# A nanobody on the surface of DNA-3-methyladenine glycosylase II

The surface this nanobody covers on DNA-3-methyladenine glycosylase II, a DNA repair enzyme, is assembled from helices, strands and loops. It mixes positively charged arginines and lysines with threonines, tyrosines and methionines.

Target sequence: MSKKLPYEFYNRHVVEVAKDLLGKKLVFGGIEGIITETEAYRGFDDEASHAFKGPTTRSRIMFGRAGYTYVYMIYGMYYCLNVTAEELGEAAAALIRGLKLPDLHLNGPGKLCKYLQITKLQNGIDLTNSSQMYIEEGVTVNQYNTTPRIGIKKAVDKPWRFYYPVL

Starting nanobody: EVQLVESGGGLVQPGGSLRLSCAASGFTFSNYNMGWFRQAPGQEREFVAAILSNDSYTDYSDSAEGRFTISRDNAKNTVYLQMNSLKPEDTGVYFCARVEPTPFGYDADVWGQGTQVTVSS

The predicted pose of the binder on its target:
């Protein structure tokens, strides 16, 4: 029985996807980790700002089909791994911020990408069909914290960061 | 003091070219991502282009892609915007900025004062 999350898991409101990703298992390059922290990003809800006039070459993938990776570089050599959500044309993605391995908690989006060697080469992977990178069922998370997102300047009051304590 | 000073703006006919420069000071330029934004009268600032510090990765708005080229010279602490095939809708004040990537685009934490670009016959 396949544990790989189907397209319908991702094709939902990004807040629900981000919450439900908690406890799911990310598989890449022979490494498995349990997702412990996510954030939701949604173009229309994040700013209602007219300064955002459409996608950039980089961000165009956020407007695409749900269930794809969206990987972009932040400071230095660090990358952020996101998963696209919602219907085609909706700009939405869930950021993976934390990953628990058996003996290590990768607490930070740059740290987890560095450890797993996720770079721009993993941008645009179909998580529902790839044999190289996918998300599958993992553990049940019954309780989690909801807080505002970390390190953003706009829509700072939205409670779209989700995580649970890891020992 | 962190400063960004733009130059190279001016009046140009449609189809023409301009090269903007932005001189940076007061911070370790090679460690930071840089970008260009523009603002037409009565409009909000909009993203034009960005260049990352370590990967030399460049990113563009839909309107700039294919016509504009961002580049940087870390030895001179300068970022450039080469603008080709200019159109009247490119008219506005162009701002240099120090930026950080976000899921949708870029946030700026330092702005220049801007340089006027006018594309008119």
């Amino acid at each position: 029985m396949s544990k790989k999350l189907p397209y319908e898991f991702y094709n939902r409101h990004v807040v629900e996807v981000a919450k439900d990703l908690l406890g799911k298992k990310l598989v890449f390059g022979g490494i498995e980790g349990i997702i412990t922290e996510t954030e939701a990003y949604r173009g229309f809800d994040d700013e209602a700002s007219h300064a955002f006039k459409g996608p950039t070459t980089r961000s165009r993938i956020m407007f695409g089909r749900a269930g794809y990776t969206y990987v972009y570089m932040i400071y230095g050599m660090y990358y952020c791994l996101n998963v696209t959500a919602e219907e085609l044309g909706e700009a939405a993605a869930a950021l993976i911020r934390g990953l628990k391995l058996p003996d290590l908690h990768l607490n930070g989006p740059g740290k987890l990408c560095k450890y797993l060697q996720i770079t721009k080469l993993q941008n645009g992977i179909d998580l529902t069909n790839s044999s190289q990178m996918y998300i599958e069922e993992g553990v049940t998370v019954n309780q989690y914290n909801t807080t505002p997102r970390i390190g953003i300047k706009k829509a700072v009051d939205k409670p779209w960061r989700f995580y649970y304590p890891v020992l | 003091e962190v400063q960004l000073v733009e130059s190279g703006g001016g009046l140009v006919q449609p189809g023409g070219s301009l090269r903007l420069s932005c001189a940076a000071s007061g911070f370790t330029f090679s460690n930071y991502n840089m970008g260009w934004f523009r603002q037409a009268p009565g409009q909000e600032r909009e993203f034009v282009a960005a260049i990352l510090s370590n990967d030399s990765y460049t990113d563009y708005s839909d309107s700039a892609e294919g016509r504009f080229t961002i580049s940087r010279d870390n030895a001179k602490n300068t970022v450039y915007l080469q603008m080709n095939s200019l159109k009247p809708e490119d008219t506005g004040v162009y701002f240099c900025a120090r930026v950080e990537p976000t899921p949708f685009g870029y946030d700026a934490d330092v702005w220049g004062q801007g340089t006027q670009v006018t594309v008119s016959s």

Every structure and effect on binding described here comes from computation rather than experiment. Residues are numbered sequentially along each chain, not by an antibody convention.

The binder's CDR2 loop and neighbouring framework meet target T56, T57, R58 and R60, and CDR2 also reaches target K120. CDR3 lies against target Y41, M62, Y72 and Y75. Each design applies one or more binder swaps to the current lead, initially the starting nanobody, and is compared with it.

## CDR2 near target M73

The first design makes L52E, replacing a leucine that has no lasting contact with the target. The variant is predicted to bind about equally well. The glutamate only grazes target M73, while binder N54 comes to rest against that methionine. Position 52 seems too loosely engaged for this swap to matter, and it is not kept.

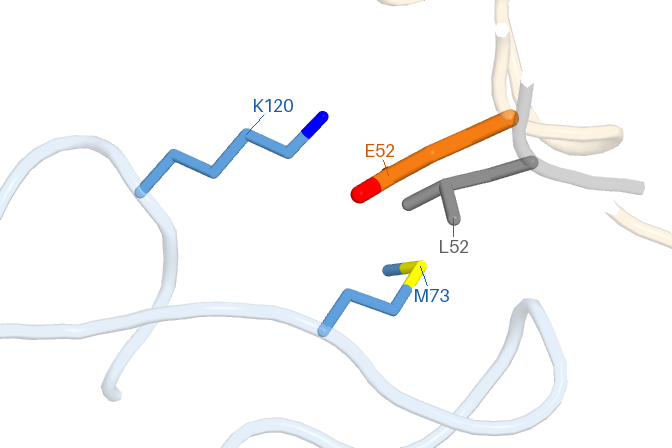
L52E near target M73 and K120, with the old side chain gray, the new one orange and target residues blue. Each close-up shows one of several predicted models, with close polar atoms joined by dashes; the text follows the consensus of the predictions, so the two can differ.

## CDR3 from target Y41 to K153

F104Y+Y106M changes two aromatic residues. Binder F104 nestles among target Y41, R42, G43, D46, F52, M62 and A91, its backbone hydrogen-bonded to S59, while binder Y106 hydrogen-bonds to target R58. The calculation suggests far poorer binding, and no reliable pose emerges. The added hydroxyl may be hard to bury, and methionine cannot reproduce the tyrosine's hydrogen bond, but either swap could be responsible.

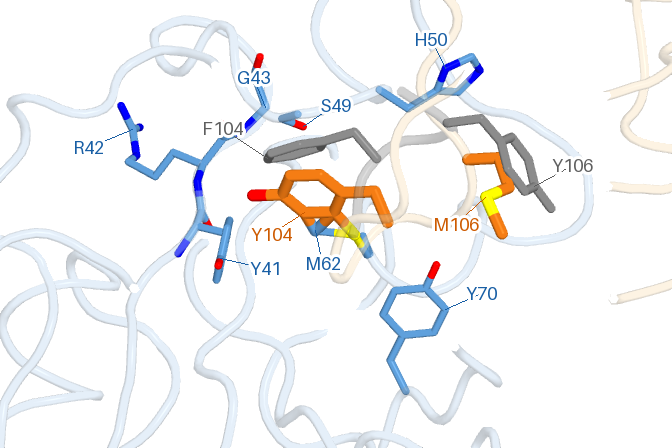
F104Y+Y106M, shown with target residues including Y41, R42, G43 and M62.

Y106F+D107R removes the hydroxyl from the same tyrosine and reverses the charge of an aspartate that brushes target K153. For predicted binding, the pair is strongly detrimental, and the binder's placement becomes uncertain. A lost hydrogen bond to target R58 and repulsion near the lysine are both plausible causes. The starting nanobody remains the current lead.

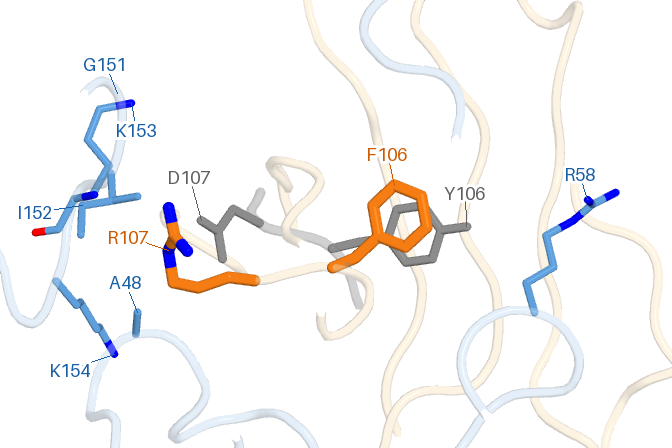
Y106F+D107R, with target R58, K153 and K154 among the residues drawn.

## CDR2 between target R58 and K120

Y57D replaces a tyrosine that leans on target R58. Versus the current lead, the variant is predicted to be much the stronger binder. The aspartate forms a salt bridge with target K120, and binder N54 gains contact with target M73. A carboxylate probably suits this basic neighbourhood better than an aromatic ring does. This design becomes the current lead.

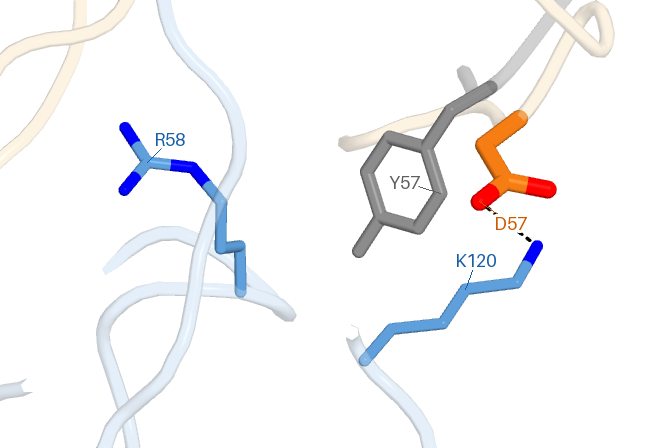
Y57D beside target R58 and K120.

## CDR3 against the target's strands

P103L+Y106D alters binder Y106, the partner of target R58, and a proline that sits against target Y41 and M62 with a backbone hydrogen bond to Y70. With these swaps, the modelled binder appears to bind far less tightly. It has no dependable pose, so contacts cannot show which change does the harm.

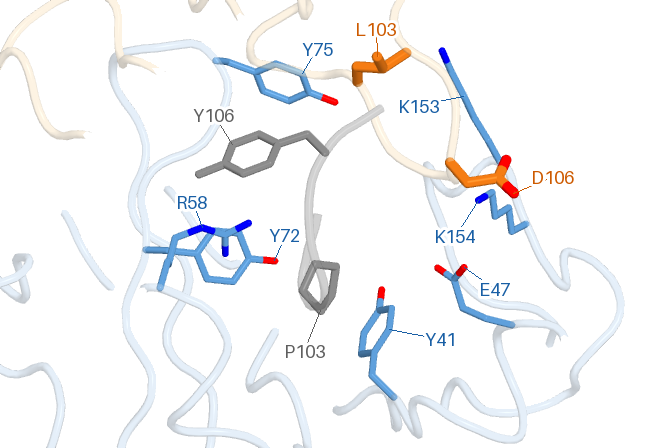
P103L+Y106D laid onto the earlier pose, near target Y41, R58, Y72 and K153.

P103L alone changes that same proline and leaves binder Y106 intact. The variant is expected to bind far worse, again without a settled pose. Leucine is therefore enough to cause a large loss, which leaves the effect of Y106D unknown. Its shape may fit poorly here, although no contacts confirm this. Neither design is carried forward.

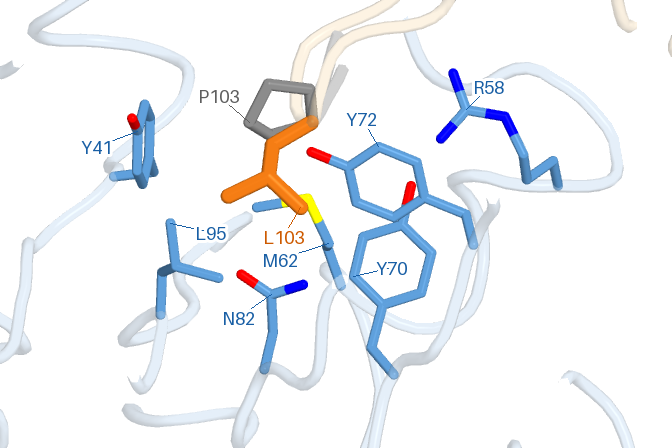
P103L laid onto the earlier pose, among target Y41, M62, Y70 and Y72.

## Both loops along target R58, Y72 and M73

D59E+D107E lengthens two acidic side chains. Binder D59 hydrogen-bonds to target T56 and the backbone of T57 and R58, rests against the latter two, and forms a salt bridge with R58. Binder D107 now lies against target K153. Modelling suggests much poorer binding and gives no trustworthy arrangement. Since both charges are preserved, geometry is the likely problem, perhaps in the close-knit network of binder D59, though the swaps are not separated.

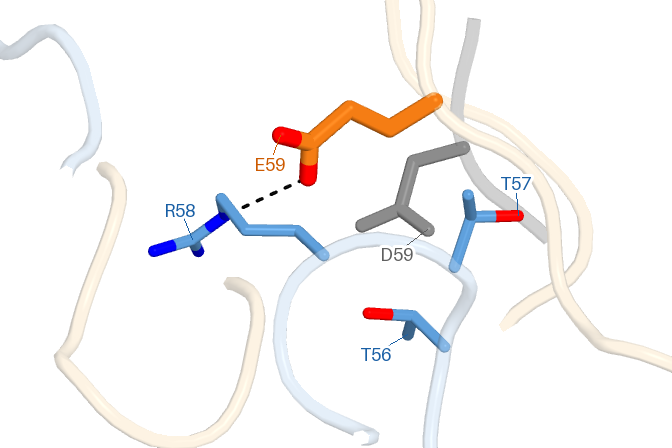
D59E beside target T56, T57 and R58.

N54F+P103H places aromatic rings where the asparagine touches target M73 and the proline meets target Y41, M62 and Y70. For computed binding, the pair is roughly neutral. Binder F54 keeps the methionine contact. Binder H103 retains the proline's contacts and adds packing with target Y72 and hydrogen bonds to Y72 and N82, while binder F104 reaches target E47. The cost of burying a polar ring may offset these gains. The pair is not kept, but it shows that proline is replaceable in this setting.

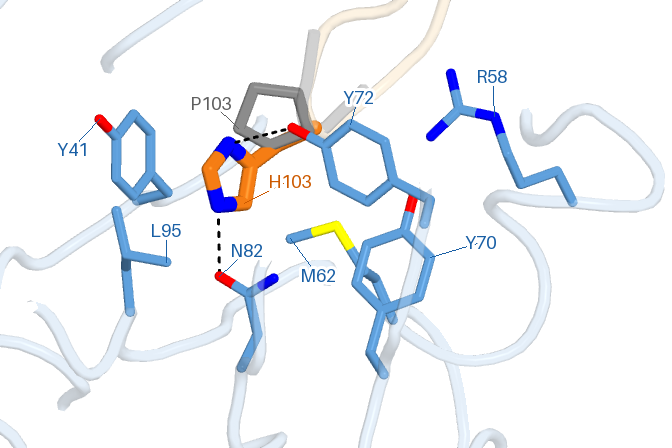
P103H among target Y41, M62, Y70, Y72 and N82.

D59R+Y106F changes two partners of target R58: the aspartate that also holds target T56 and T57, and the hydrogen-bonding tyrosine. Against the current lead, this is predicted to be a far weaker binder, and it cannot be placed with confidence. An arginine facing an arginine should be unfavourable, though the missing hydroxyl may also contribute.

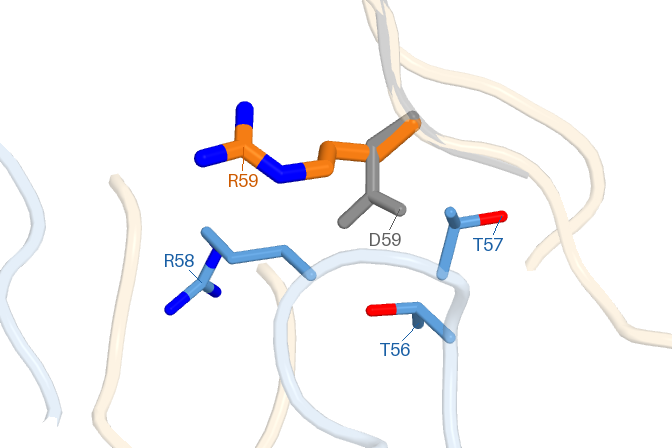
D59R laid onto the earlier pose, next to target T56, T57 and R58.

## Around target K120, M73 and the nearby strands

D57A removes the carboxylate that pairs with target K120. With alanine, the binder is expected to hold the target far less tightly, and its pose is unresolved. Together with Y57D, this suggests that the aspartate's value lies in its salt bridge, and that simply shedding the tyrosine's bulk is not enough.

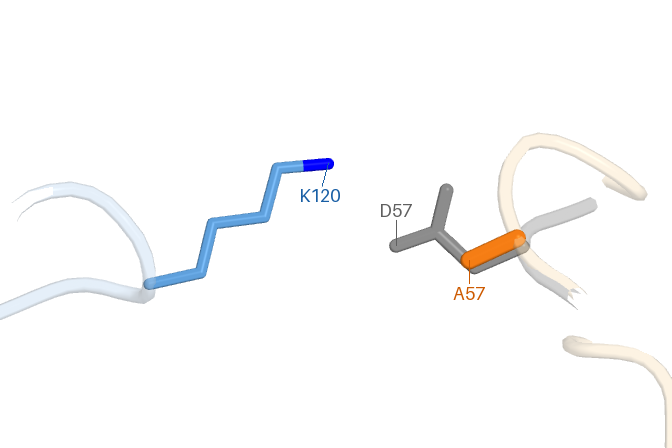
D57A laid onto the earlier pose, opposite target K120.

N54W enlarges the residue resting against target M73. The variant binds about equally well in the prediction. Tryptophan touches the same methionine and finds no further partner, so its extra surface apparently goes unused. The current lead still carries only Y57D.

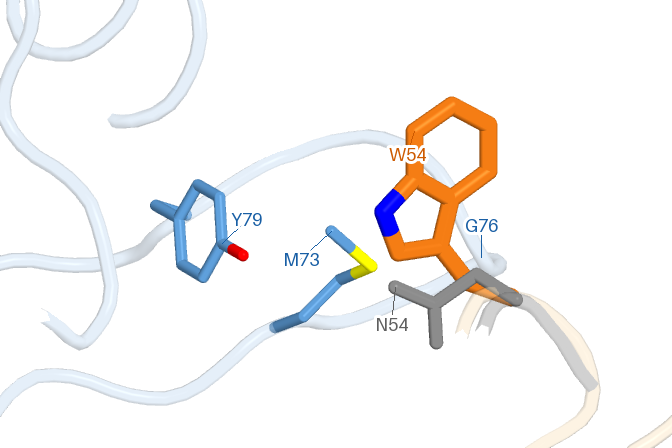
N54W near target M73, G76 and Y79.

N54V+P103I puts beta-branched side chains in place of the asparagine at target M73 and the proline at target Y41, M62 and Y70. The calculation points to better binding. Binder V54 contacts target M73 and G76. Binder I103 keeps the proline's contacts, extends its packing to target Y70, Y72 and N82, and adds a backbone hydrogen bond to Y72.

The contrast with leucine suggests that shape matters more than hydrophobicity alone at position 103, but valine arrives alongside, so neither swap can claim the gain. Both join the current lead.

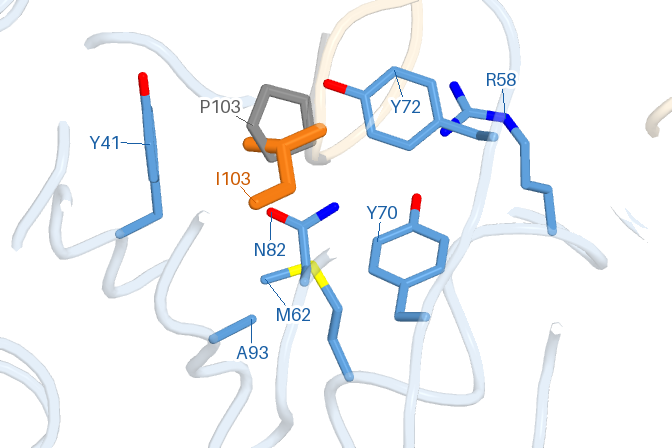
P103I surrounded by target Y41, M62, Y70, Y72 and N82.

## The binder's contacts with target R58, Y75 and K120

D55E+D59W lengthens an aspartate paired with target K120 and replaces the one bonded to target T56, T57 and R58. The predicted effect on binding is severely detrimental, with no credible pose. Tryptophan cannot supply a carboxylate's interactions and may crowd the site, although a contribution from D55E cannot be excluded.

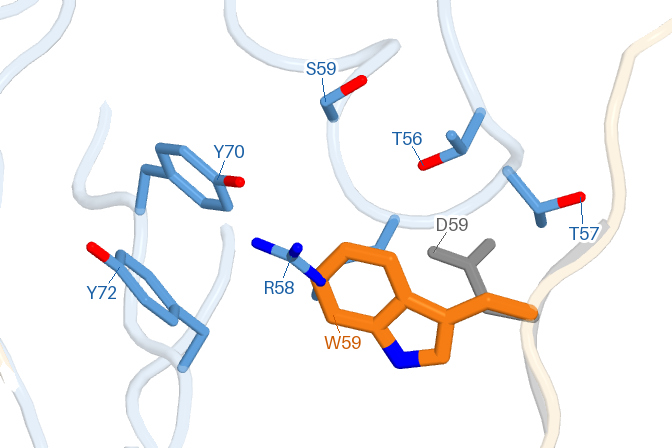
D59W laid onto the earlier pose, beside target T56, T57, R58 and S59.

E100R reverses the charge of a CDR3 glutamate that lies against target Y75 and hydrogen-bonds to its backbone. Compared with the current lead, the variant is computed to be much the weaker binder. The arginine finds no stable partner and the pose shifts. Binder D55 loses its salt bridge to target K120, and binder F104 loses contact with target D46. The glutamate, which is retained, probably helps to position the wider interface.

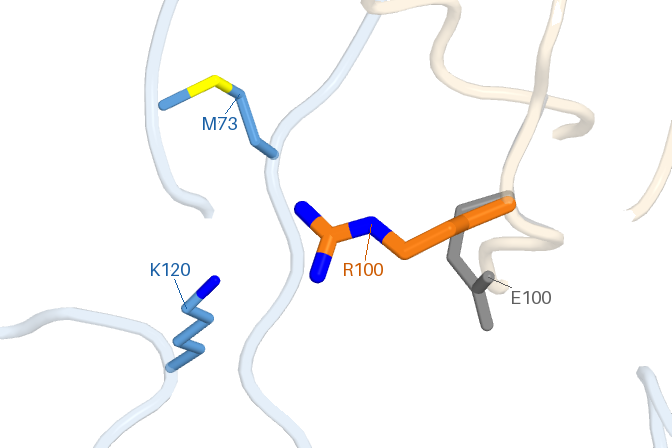
E100R with target M73 and K120, the old binder laid onto the new pose.

G105S adds a small side chain to a CDR3 glycine whose backbone hydrogen-bonds to target R58. With serine, the modelled binder appears to bind more tightly, and the swap is kept. The backbone bond persists and nothing new appears, so contacts do not explain the gain. Serine may make the loop less flexible.

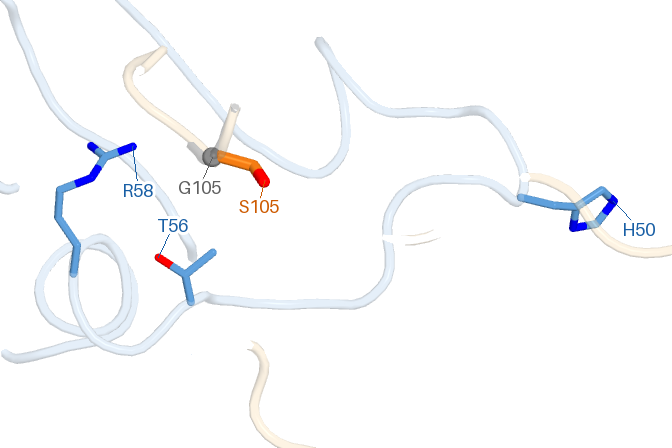
G105S near target H50, T56 and R58.

## The whole interface

The best design carries N54V+Y57D+P103I+G105S. It is predicted to bind far better than the starting nanobody, and its interface is modelled with confidence.

Final sequence: EVQLVESGGGLVQPGGSLRLSCAASGFTFSNYNMGWFRQAPGQEREFVAAILSVDSDTDYSDSAEGRFTISRDNAKNTVYLQMNSLKPEDTGVYFCARVEPTIFSYDADVWGQGTQVTVSS

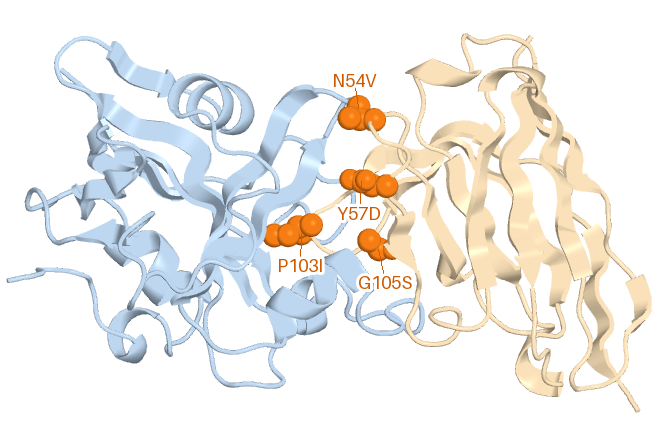
The final complex, with the target pale blue, the binder pale orange and the side chains that differ from the start as orange spheres.

The predictions favor a binder that meets this target's positive charges with acids. The clearest case is binder D57 opposite target K120. Binder D59 engages target T56 to R58, and binder D62 and E65, never varied, pair with target R60. In CDR3, they favor E100 against target Y75 and serine over glycine at 105. They also favor isoleucine at 103, against the target's tyrosines and M62, together with valine at CDR2 position 54, where large aromatic rings bring no evident gain.

Binder D59, F104 and Y106 are best preserved for their carboxylate, aromatic packing and hydrogen bond respectively, although they are varied only in paired swaps. The changes most clearly to avoid, each predicted to be very costly on its own, are alanine at 57, arginine at 100 and leucine at 103.